An antibody Fv against TsaE

The starting design was an antibody Fv, a pair of heavy and light variable domains, set against several loops and neighbouring strands of TsaE, a tRNA threonylcarbamoyladenosine biosynthesis protein from Alphaproteobacteria. All structures and binding effects here were computed, not measured, and may be mistaken.

Target sequence: MDLKKNFQSKSAVNLFLKDFVNYIKAGHCIFLFGDLGVGKTYFSQQIIKSFTSEEFVSSPTYNIVNTYKYNDDVDILHCDLYRLNSYDEVLELGILDNLNKKILLVEWPNFLEKIIKDPIIFKINFGKTNYERDVIINLPKNFTMIEK

Starting design: VH: EVQLQESGPSLVKPSQTLSLTCSVTGDSVTDEVWSWIRKFPGNKLEYMGYIDEDGRTGYHPSLKSRISITRDTSKNQYYLQLNSVTTEDTATYYCARQPLQYWGQGTSVTVSS VL: DIVLTQSPATLSVTPGDSVSLSCRASQSVYNQFHWYQQKSHESPRLLIKYVTDLMSGIPSRFSGSGSGTDFTLSINSVETEDFGMYFCQQVMTRISTFGGGTKLEIK

The predicted pose of the binder on its target:
């Protein structure tokens, strides 16, 4: 099932993501695709802020993985896999351990596409204007959204 | 309206450093992602690298040891520096803004002794 | 690296013909894929973003299709202004890649 969204502003993105995270649970993996400069990190940061109430969420570009506590049982891992060259390097990060206790947010998910079955996929595209974004969200087959 | 213009030498000797400037009007070099692309003889395009809003850079793996992209926010310019050039670096060089809808006119650079 | 292979390398046509240009990716790029035109002595011009989205000012005789690994640029009734180079680009990676190009030339 695909959701298609057109966002005219960052505020519209924030409002949507604030609601959307209510349907995300431990074991979910979110892949973010989009051109350089489209806003993948902004979307990831807003998702993390919606879960954790963190005011500041740093980019994982240099650390490769940033970890946030959602609750006592669940961690949120924000990953940027762009610089990795092999599946073995992904294994060395430990991000695949105990997936049932994690929510993964992955920018540049090159090696995980073959491993993670049925991820949530954000395809973030530039729209007609400089601030406009056209977003396609591919949902897992058993993903349940409550009417709102 | 965003406009980009390349400037720099048209001839560079082998082993020297190629330095190019992109002058930007209608936008700020701190607000978007800015790229360098080149076209070789034979019509091959290569994405060389970028500098993003935060001043972070990324480079083509084959160029990583000798490329540098920087900017000067006070002049609203960004720069390409390519060290140790060879005749294989002969190309037309373009600056461009992401998405690659906005391109400069290109500057032809020949590397020869 | 993701390799884009364009075919044919050269396509010779008479104005009025309809043509299709092919670009194949070495792995899936989903819809993260663009088409460019470059005429002699000009900078590349973005024609179609995200496989199918025609840029403003581009004639409706241009269209794009495909997904994943196989992409097609179609030109219905080629006009003399359409001759030149056509490049595909993938944007799945920070350092994107371009195809080798197809030269569209007059027969």
């Amino acid at each position: 099932m695909d959701l298609k969204k057109n966002f005219q502003s960052k505020s519209a993105v924030n409002l949507f993501l604030k609601d959307f995270v209510n349907y995300i649970k431990a074991g979910h993996c979110i892949f973010l695709f989009g051109d350089l400069g489209v806003g993948k990190t902004y979307f990831s940061q807003q998702i993390i802020k919606s879960f954790t109430s963190e005011e500041f969420v740093s980019s994982p570009t240099y650390n490769i993985v940033n970890t946030y506590k959602y609750n006592d049982d669940v961690d949120i891992l924000h990953c940027d896999l762009y610089r990795l060259n092999s599946y073995d390097e992904v294994l060395e990060l430990g991000i695949l351990d105990n997936l049932n206790k994690k929510i993964l947010l992955v920018e540049w998910p090159n090696f995980l596409e073959k491993i993670i079955k049925d991820p949530i996929i954000f395809k973030i595209n530039f729209g007609k204007t400089n601030y406009e974004r056209d977003v396609i969200i591919n949902l897992p087959k058993n993903f349940t959204m409550i009417e709102k | 309206e965003v406009q980009l213009q390349e400037s720099g030498p048209s001839l560079v000797k082998p082993s020297q450093t190629l330095s190019l400037t992109c002058s930007v009007t209608g936008d700020s070099v701190t607000d978007e992602v800015w790229s360098w692309i080149r076209k070789f003889p034979g019509n091959k395009l290569e994405y060389m690298g970028y500098i993003d809003e935060d001043g972070r850079t990324g480079y083509h793996p084959s160029l990583k040891s000798r490329i540098s992209i920087t900017r000067d926010t006070s002049k609203n310019q960004y720069y390409l520096q390519l060290n140790s050039v060879t005749t294989e670096d002969t190309a037309t060089y373009y600056c461009a803004r992401q998405p690659l809808q906005y391109w400069g006119q290109g500057t032809s650079v020949t590397v020869s002794s | 690296d993701i390799v884009l292979t364009q075919s044919p390398a050269t396509l010779s046509v008479t104005p009025g013909d309809s043509v299709s240009l092919s670009c194949r990716a070495s792995q899936s790029v989903y819809n993260q894929f663009h088409w460019y035109q470059q005429k002699s002595h000009e900078s590349p011009r973005l024609l179609i973003k995200y496989v199918t989205d025609l840029m403003s000012g581009i004639p409706s005789r241009f269209s794009g299709s495909g997904s994943g690994t196989d992409f097609t640029l179609s030109i219905n009734s080629v006009e003399t202004e359409d001759f030149g180079m056509y490049f595909c680009q993938q944007v799945m990676t920070r350092i994107s890649t371009f195809g080798g190009g197809t030269k569209l030339e007059i027969k």

With each chain numbered sequentially, light Gln32, His34, Tyr50 and Val91 surrounded target Asp35, while heavy Val33 and Tyr50 lay against target Leu36. Light Arg94 formed a salt bridge with target Asp80 and rested on target Tyr82 and Trp108. Heavy Arg56 and Arg97 hydrogen-bonded to target Ser59 and Asn130, respectively.

The first variant, light V91T, replaced a valine that pressed against target Asp35. The modelled interaction got stronger, and this became the running best. Threonine kept the contact and added a hydrogen bond to Asp35, while light Gln32 gained bonds to that aspartate and the backbone of target Gly34. Threonine has nearly the shape of valine, so it probably gave the carboxylate a polar partner without disturbing the fit.

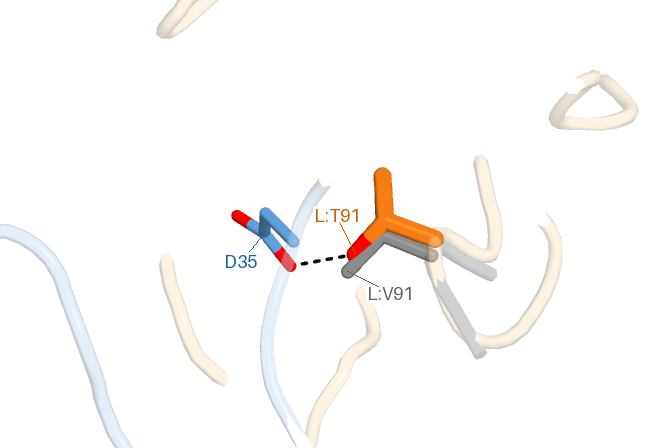
Light V91T beside target Asp35, with the old side chain gray, the new one orange and the target blue. Only one of the repeated predictions is pictured each time, with dashes for its possible hydrogen bonds; the text counts only contacts that most of the models share.

Heavy Y50N/light T93I changed a tyrosine lying against target Leu36 and a threonine that grazed target Tyr82 and Trp108. The pair was computed to be highly unfavorable. The Fv could not be placed reliably, leaving the new contacts unknown. Loss of aromatic cover for the leucine was a plausible cause, although neither mutation was tried alone.

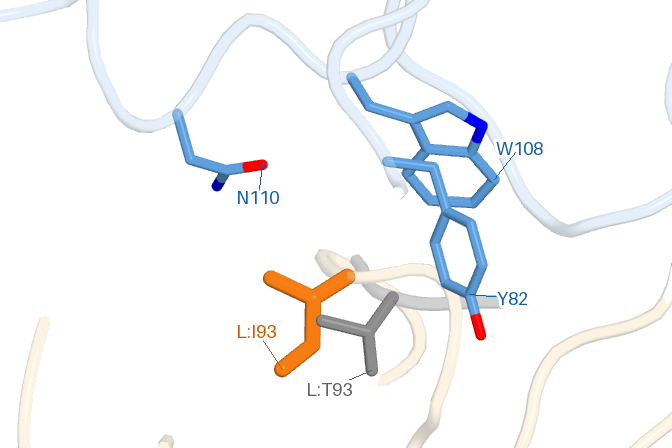
Light T93I with target Tyr82, Trp108 and Asn110.

In light N31S/Y50F, the original asparagine only brushed target Lys123 and Asn125. The tyrosine lay against target Asp35 and Asn125 and hydrogen-bonded to Asp35 and the backbone of target Phe126. The modelled interaction became much weaker, and no dependable arrangement emerged. Phenylalanine keeps the ring but lacks the hydroxyl, which suggested that the tyrosine's hydrogen bonding mattered, though the serine may have contributed.

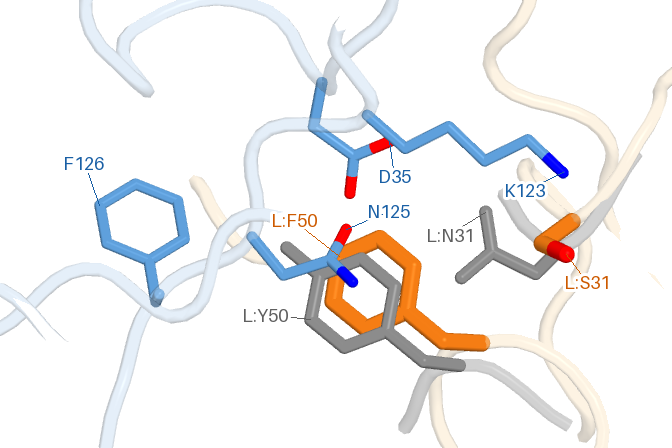
Light N31S/Y50F with target Asp35, Lys123, Asn125 and Phe126.

Heavy G58D/light Q32N altered a glycine with no lasting contact and a glutamine that touched target Phe33 and Gly34 and bonded to the Gly34 backbone and Asp35. This variant was computed to be favorable and became the running best. Heavy Asp58 formed a salt bridge with target Arg83, and the shorter light Asn32 still bonded to target Asp35. Elsewhere, heavy Arg56 met target Thr61 and light Tyr50 settled against target Phe126, while light Tyr30 left target Phe33 and Glu113. The new charge pair, the adjusted fit or both could explain the gain.

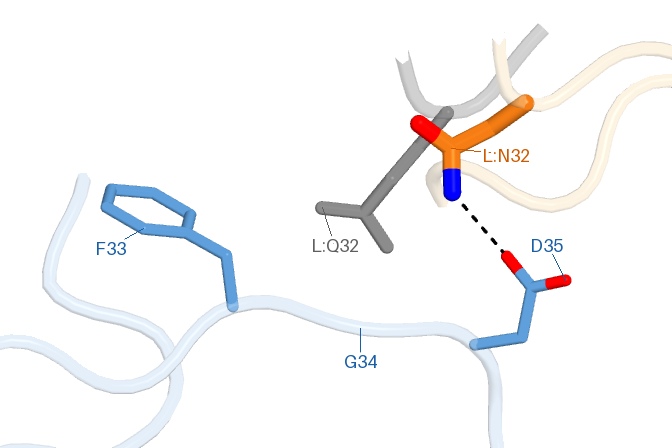
Light Q32N with target Phe33, Gly34 and Asp35.

Heavy D58Y/light T93L replaced the aspartate paired with target Arg83 and the threonine at the edge of target Tyr82 and Trp108. The modelled interaction weakened. Heavy Tyr58 lay against target Tyr82 and Arg83, light Leu93 remained peripheral, and light Lys49 lost its bond to the backbone of target Phe126. Added bulk apparently did not repay the lost polar contacts.

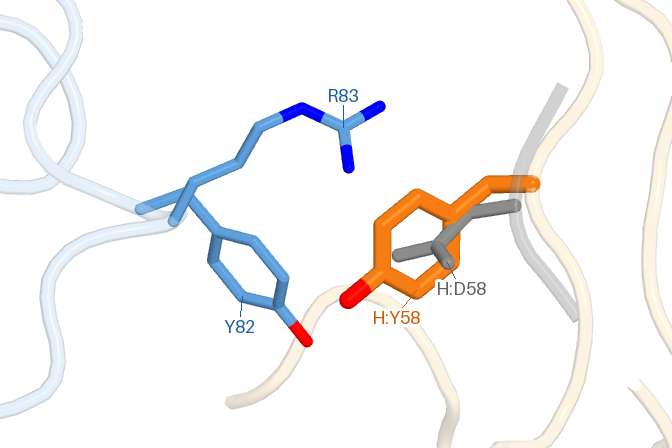
Heavy D58Y with target Tyr82 and Arg83.

Heavy R56N/light Y50P exchanged an arginine resting on target Thr61 and the tyrosine spanning target Asp35, Asn125 and Phe126. The computed effect was strongly unfavorable. Heavy Asn56 touched target Tyr62, but the proline scarcely reached target Asn125, and light Asn32 and Lys49 lost their bonds to target Asp35 and Phe126. Removing the tyrosine probably unsettled this whole network, though its effect was not isolated.

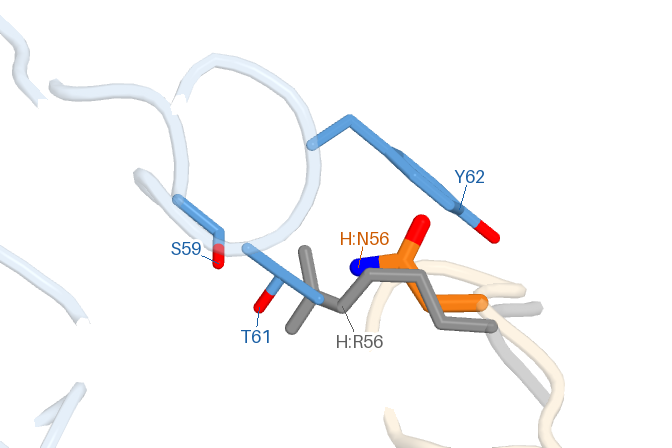
Heavy R56N with target Ser59, Thr61 and Tyr62.

Heavy Q98H/light Y30F/light I95L involved a glutamine against target Leu36, a tyrosine now without steady contact, and an isoleucine skimming target Tyr82. The modelled interaction was about the same, so the running best stayed. Each replacement behaved much like its predecessor, suggesting that these positions tolerated side chains of similar size.

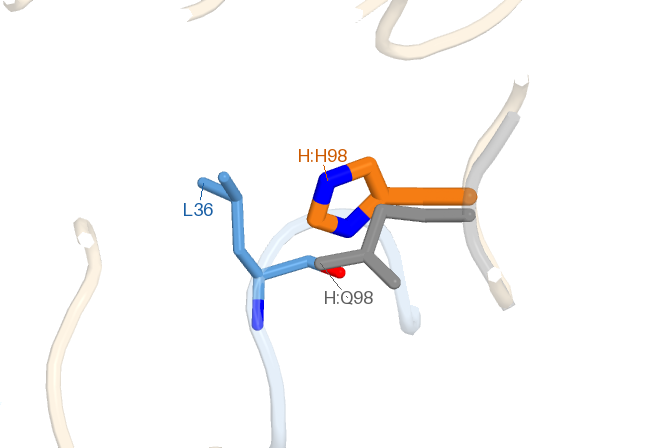
Heavy Q98H with target Leu36.

In heavy R56K/light Y30F/light N31D, the outgoing arginine touched target Thr61, while neither light residue held a steady contact. The modelled interaction grew stronger, and all three mutations were carried forward. Heavy Lys56 hydrogen-bonded to target Ser59 and lay along target Tyr62. Light Asp31 formed a salt bridge with target Lys123 and a hydrogen bond to target Asn125, whereas light Phe30 made no lasting contact. The lysine and aspartate were thus the likelier contributors, in unknown shares.

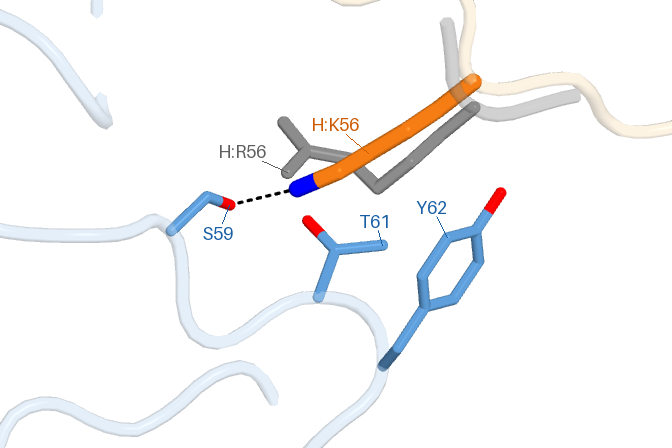
Heavy R56K with target Ser59, Thr61 and Tyr62.

Light Y50S/R94F changed the tyrosine bonded to target Asp35 and Phe126, and the arginine that paired with target Asp80, lay against target Tyr82 and Trp108, and sat near the like charge of target Arg83. The result was computed to be very unfavorable. Serine offered only a hydrogen bond to target Asn125. Phenylalanine contacted target Leu36, Tyr82 and Trp108 but could not form the salt bridge. Any relief of repulsion seemed outweighed by the contacts surrendered.

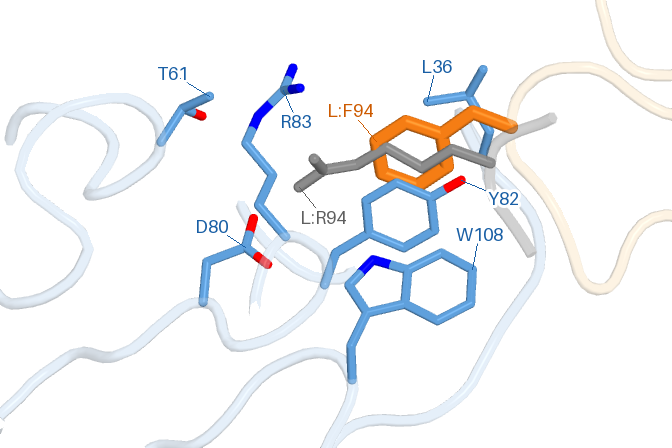
Light R94F with target Leu36, Asp80, Tyr82, Arg83 and Trp108.

Heavy R97K/light D31W replaced the arginine bonded to target Asn130 and the aspartate engaging target Lys123 and Asn125. The modelled interaction got weaker. Lysine preserved the bond to Asn130, while tryptophan merely leaned on Lys123, making the lost charge pair and hydrogen bond the more likely cause.

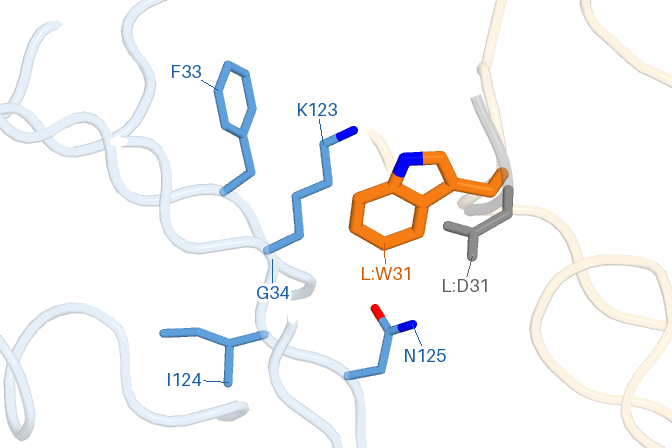
Light D31W with target Phe33, Lys123 and Asn125.

Heavy K56Y/heavy R97L/light R94F altered the lysine at target Ser59 and Tyr62, the arginine at target Asn130 and the arginine at target Asp80. Together they were computed to be unfavorable. Heavy Tyr56 spread across target Thr61, Tyr62 and Arg83 and made hydrogen bonds there, but heavy Leu97 hardly reached Asn130. Light Phe94 again had nonpolar contacts without the salt bridge, and light His34 and Thr91 lost contacts with target Asp35. Gains on one patch apparently failed to offset losses on the others.

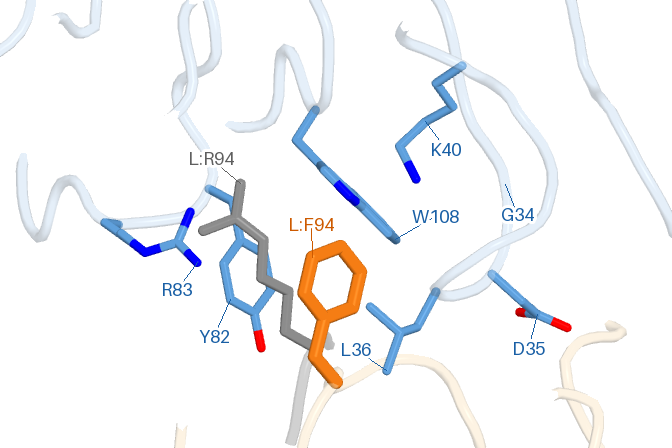
Light R94F with target Asp35, Leu36, Tyr82 and Trp108.

Heavy D58G/light N32Q/light T91V restored three starting residues. By then the aspartate only grazed target Tyr82 and Arg83, the asparagine bonded to target Asp35 and Lys123, and the threonine bonded to Asp35. A far weaker modelled interaction followed. Glycine made no steady contact, glutamine bonded to target Asn125 instead, and valine touched Asp35 without bonding. Light Asp31 also lost its salt bridge, suggesting that it depended on the residues around it.

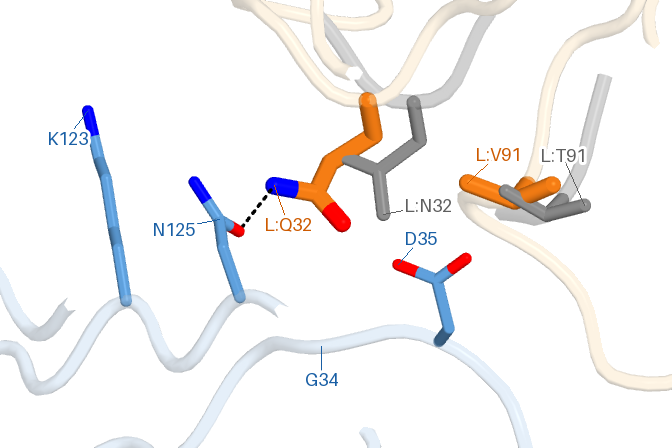
Light N32Q/T91V with target Gly34, Asp35, Lys123 and Asn125.

Heavy Q98H, on its own, replaced the glutamine against target Leu36. The computed effect was roughly neutral, and the mutation was not kept. Histidine held the same contact, probably serving as a similar surface. Light His34 lost its bond to target Asp35 at no evident cost.

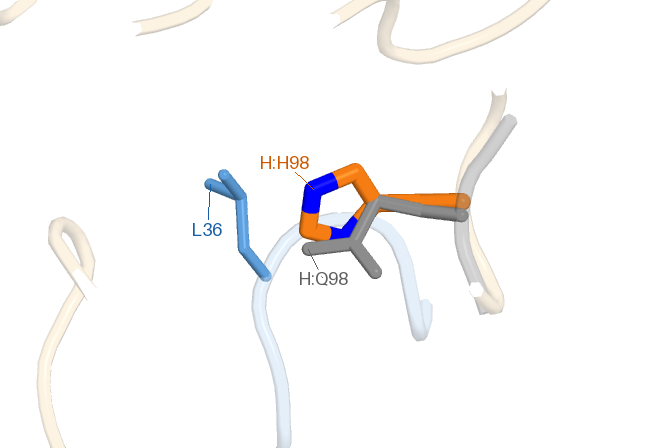
Heavy Q98H beside target Leu36.

Heavy Y50N/D58R changed the tyrosine covering target Leu36 and the aspartate on the fringe of target Tyr82 and Arg83. The modelled interaction weakened sharply, with no trustworthy placement of the Fv. An arginine might have been repelled by Arg83, but both variants carrying heavy Y50N had fared alike, which cast suspicion on the missing ring.

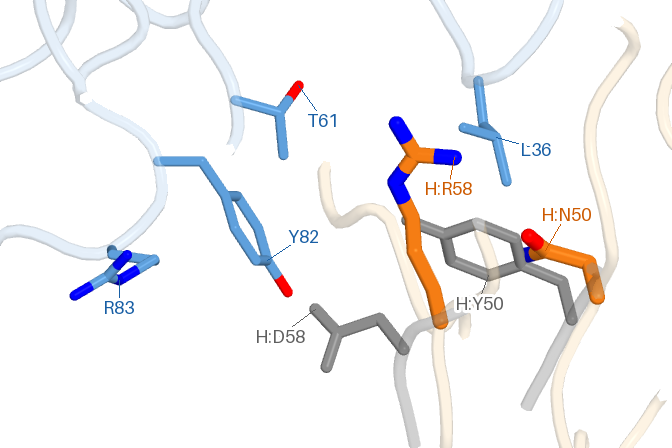
Heavy Y50N/D58R with target Leu36, Thr61, Tyr82 and Arg83.

Light I95L exchanged an isoleucine whose backbone hydrogen-bonded to target Tyr82. The modelled interaction was essentially unchanged, and the running best stood. Leucine only brushed Tyr82, and light His34 lost its bond to target Asp35. The contacts did not explain why these losses were tolerated.

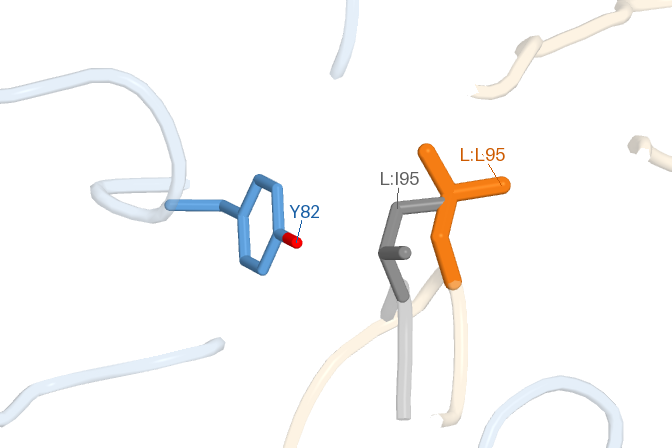
Light I95L with target Tyr82.

Light T91D replaced the threonine that touched and hydrogen-bonded to target Asp35. It was computed to be highly unfavorable. The new carboxylate sat against that of Asp35, and light His34 lost its bond there. Since that bond had also vanished in neutral variants, charge repulsion and loss of the threonine hydroxyl were the likelier causes.

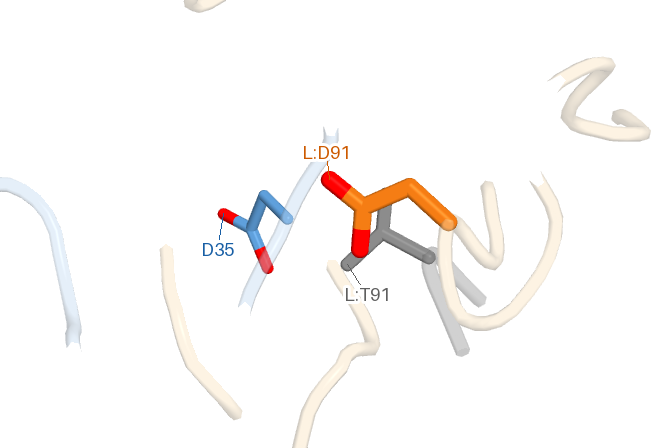
Light T91D with target Asp35.

The best design overall carried heavy R56K/G58D and light Y30F/N31D/Q32N/V91T. Its modelled interaction was much stronger than that of the starting design, and its interface was predicted with moderate confidence.

Final design: VH: EVQLQESGPSLVKPSQTLSLTCSVTGDSVTDEVWSWIRKFPGNKLEYMGYIDEDGKTDYHPSLKSRISITRDTSKNQYYLQLNSVTTEDTATYYCARQPLQYWGQGTSVTVSS VL: DIVLTQSPATLSVTPGDSVSLSCRASQSVFDNFHWYQQKSHESPRLLIKYVTDLMSGIPSRFSGSGSGTDFTLSINSVETEDFGMYFCQQTMTRISTFGGGTKLEIK

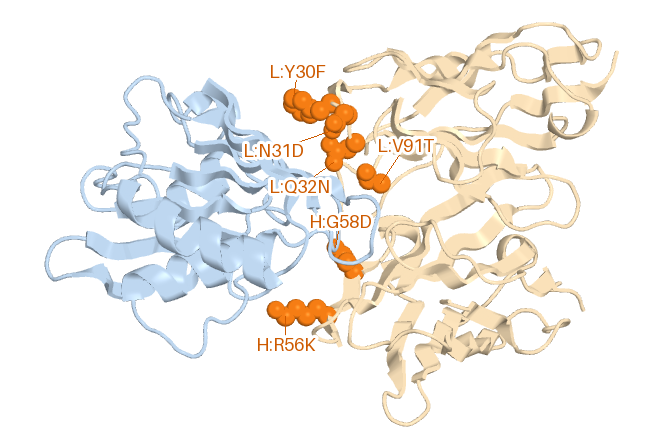
The whole final complex, with the target pale blue, the binder pale orange and the side chains that differ from the start as orange spheres.

The predictions favored a binder that surrounded target Asp35 with hydrogen-bond donors. The clearest case was light position 91, where threonine surpassed valine and aspartate was strongly disfavored. Combined mutations also supported light Asn32 and Tyr50 at this site, and the aromatic heavy Tyr50 over target Leu36. Around this centre, they favored complementary charges: light Asp31 for target Lys123, light Arg94 for target Asp80 and, less certainly, heavy Asp58 near target Arg83. Heavy Lys56 and Arg97 supplied hydrogen bonds to target Ser59 and Asn130, while heavy position 98 and light positions 30 and 95 tolerated modest changes. The predictions argued against placing an acid next to target Asp35, replacing either chain's Tyr50, or trading a salt bridge for aromatic bulk.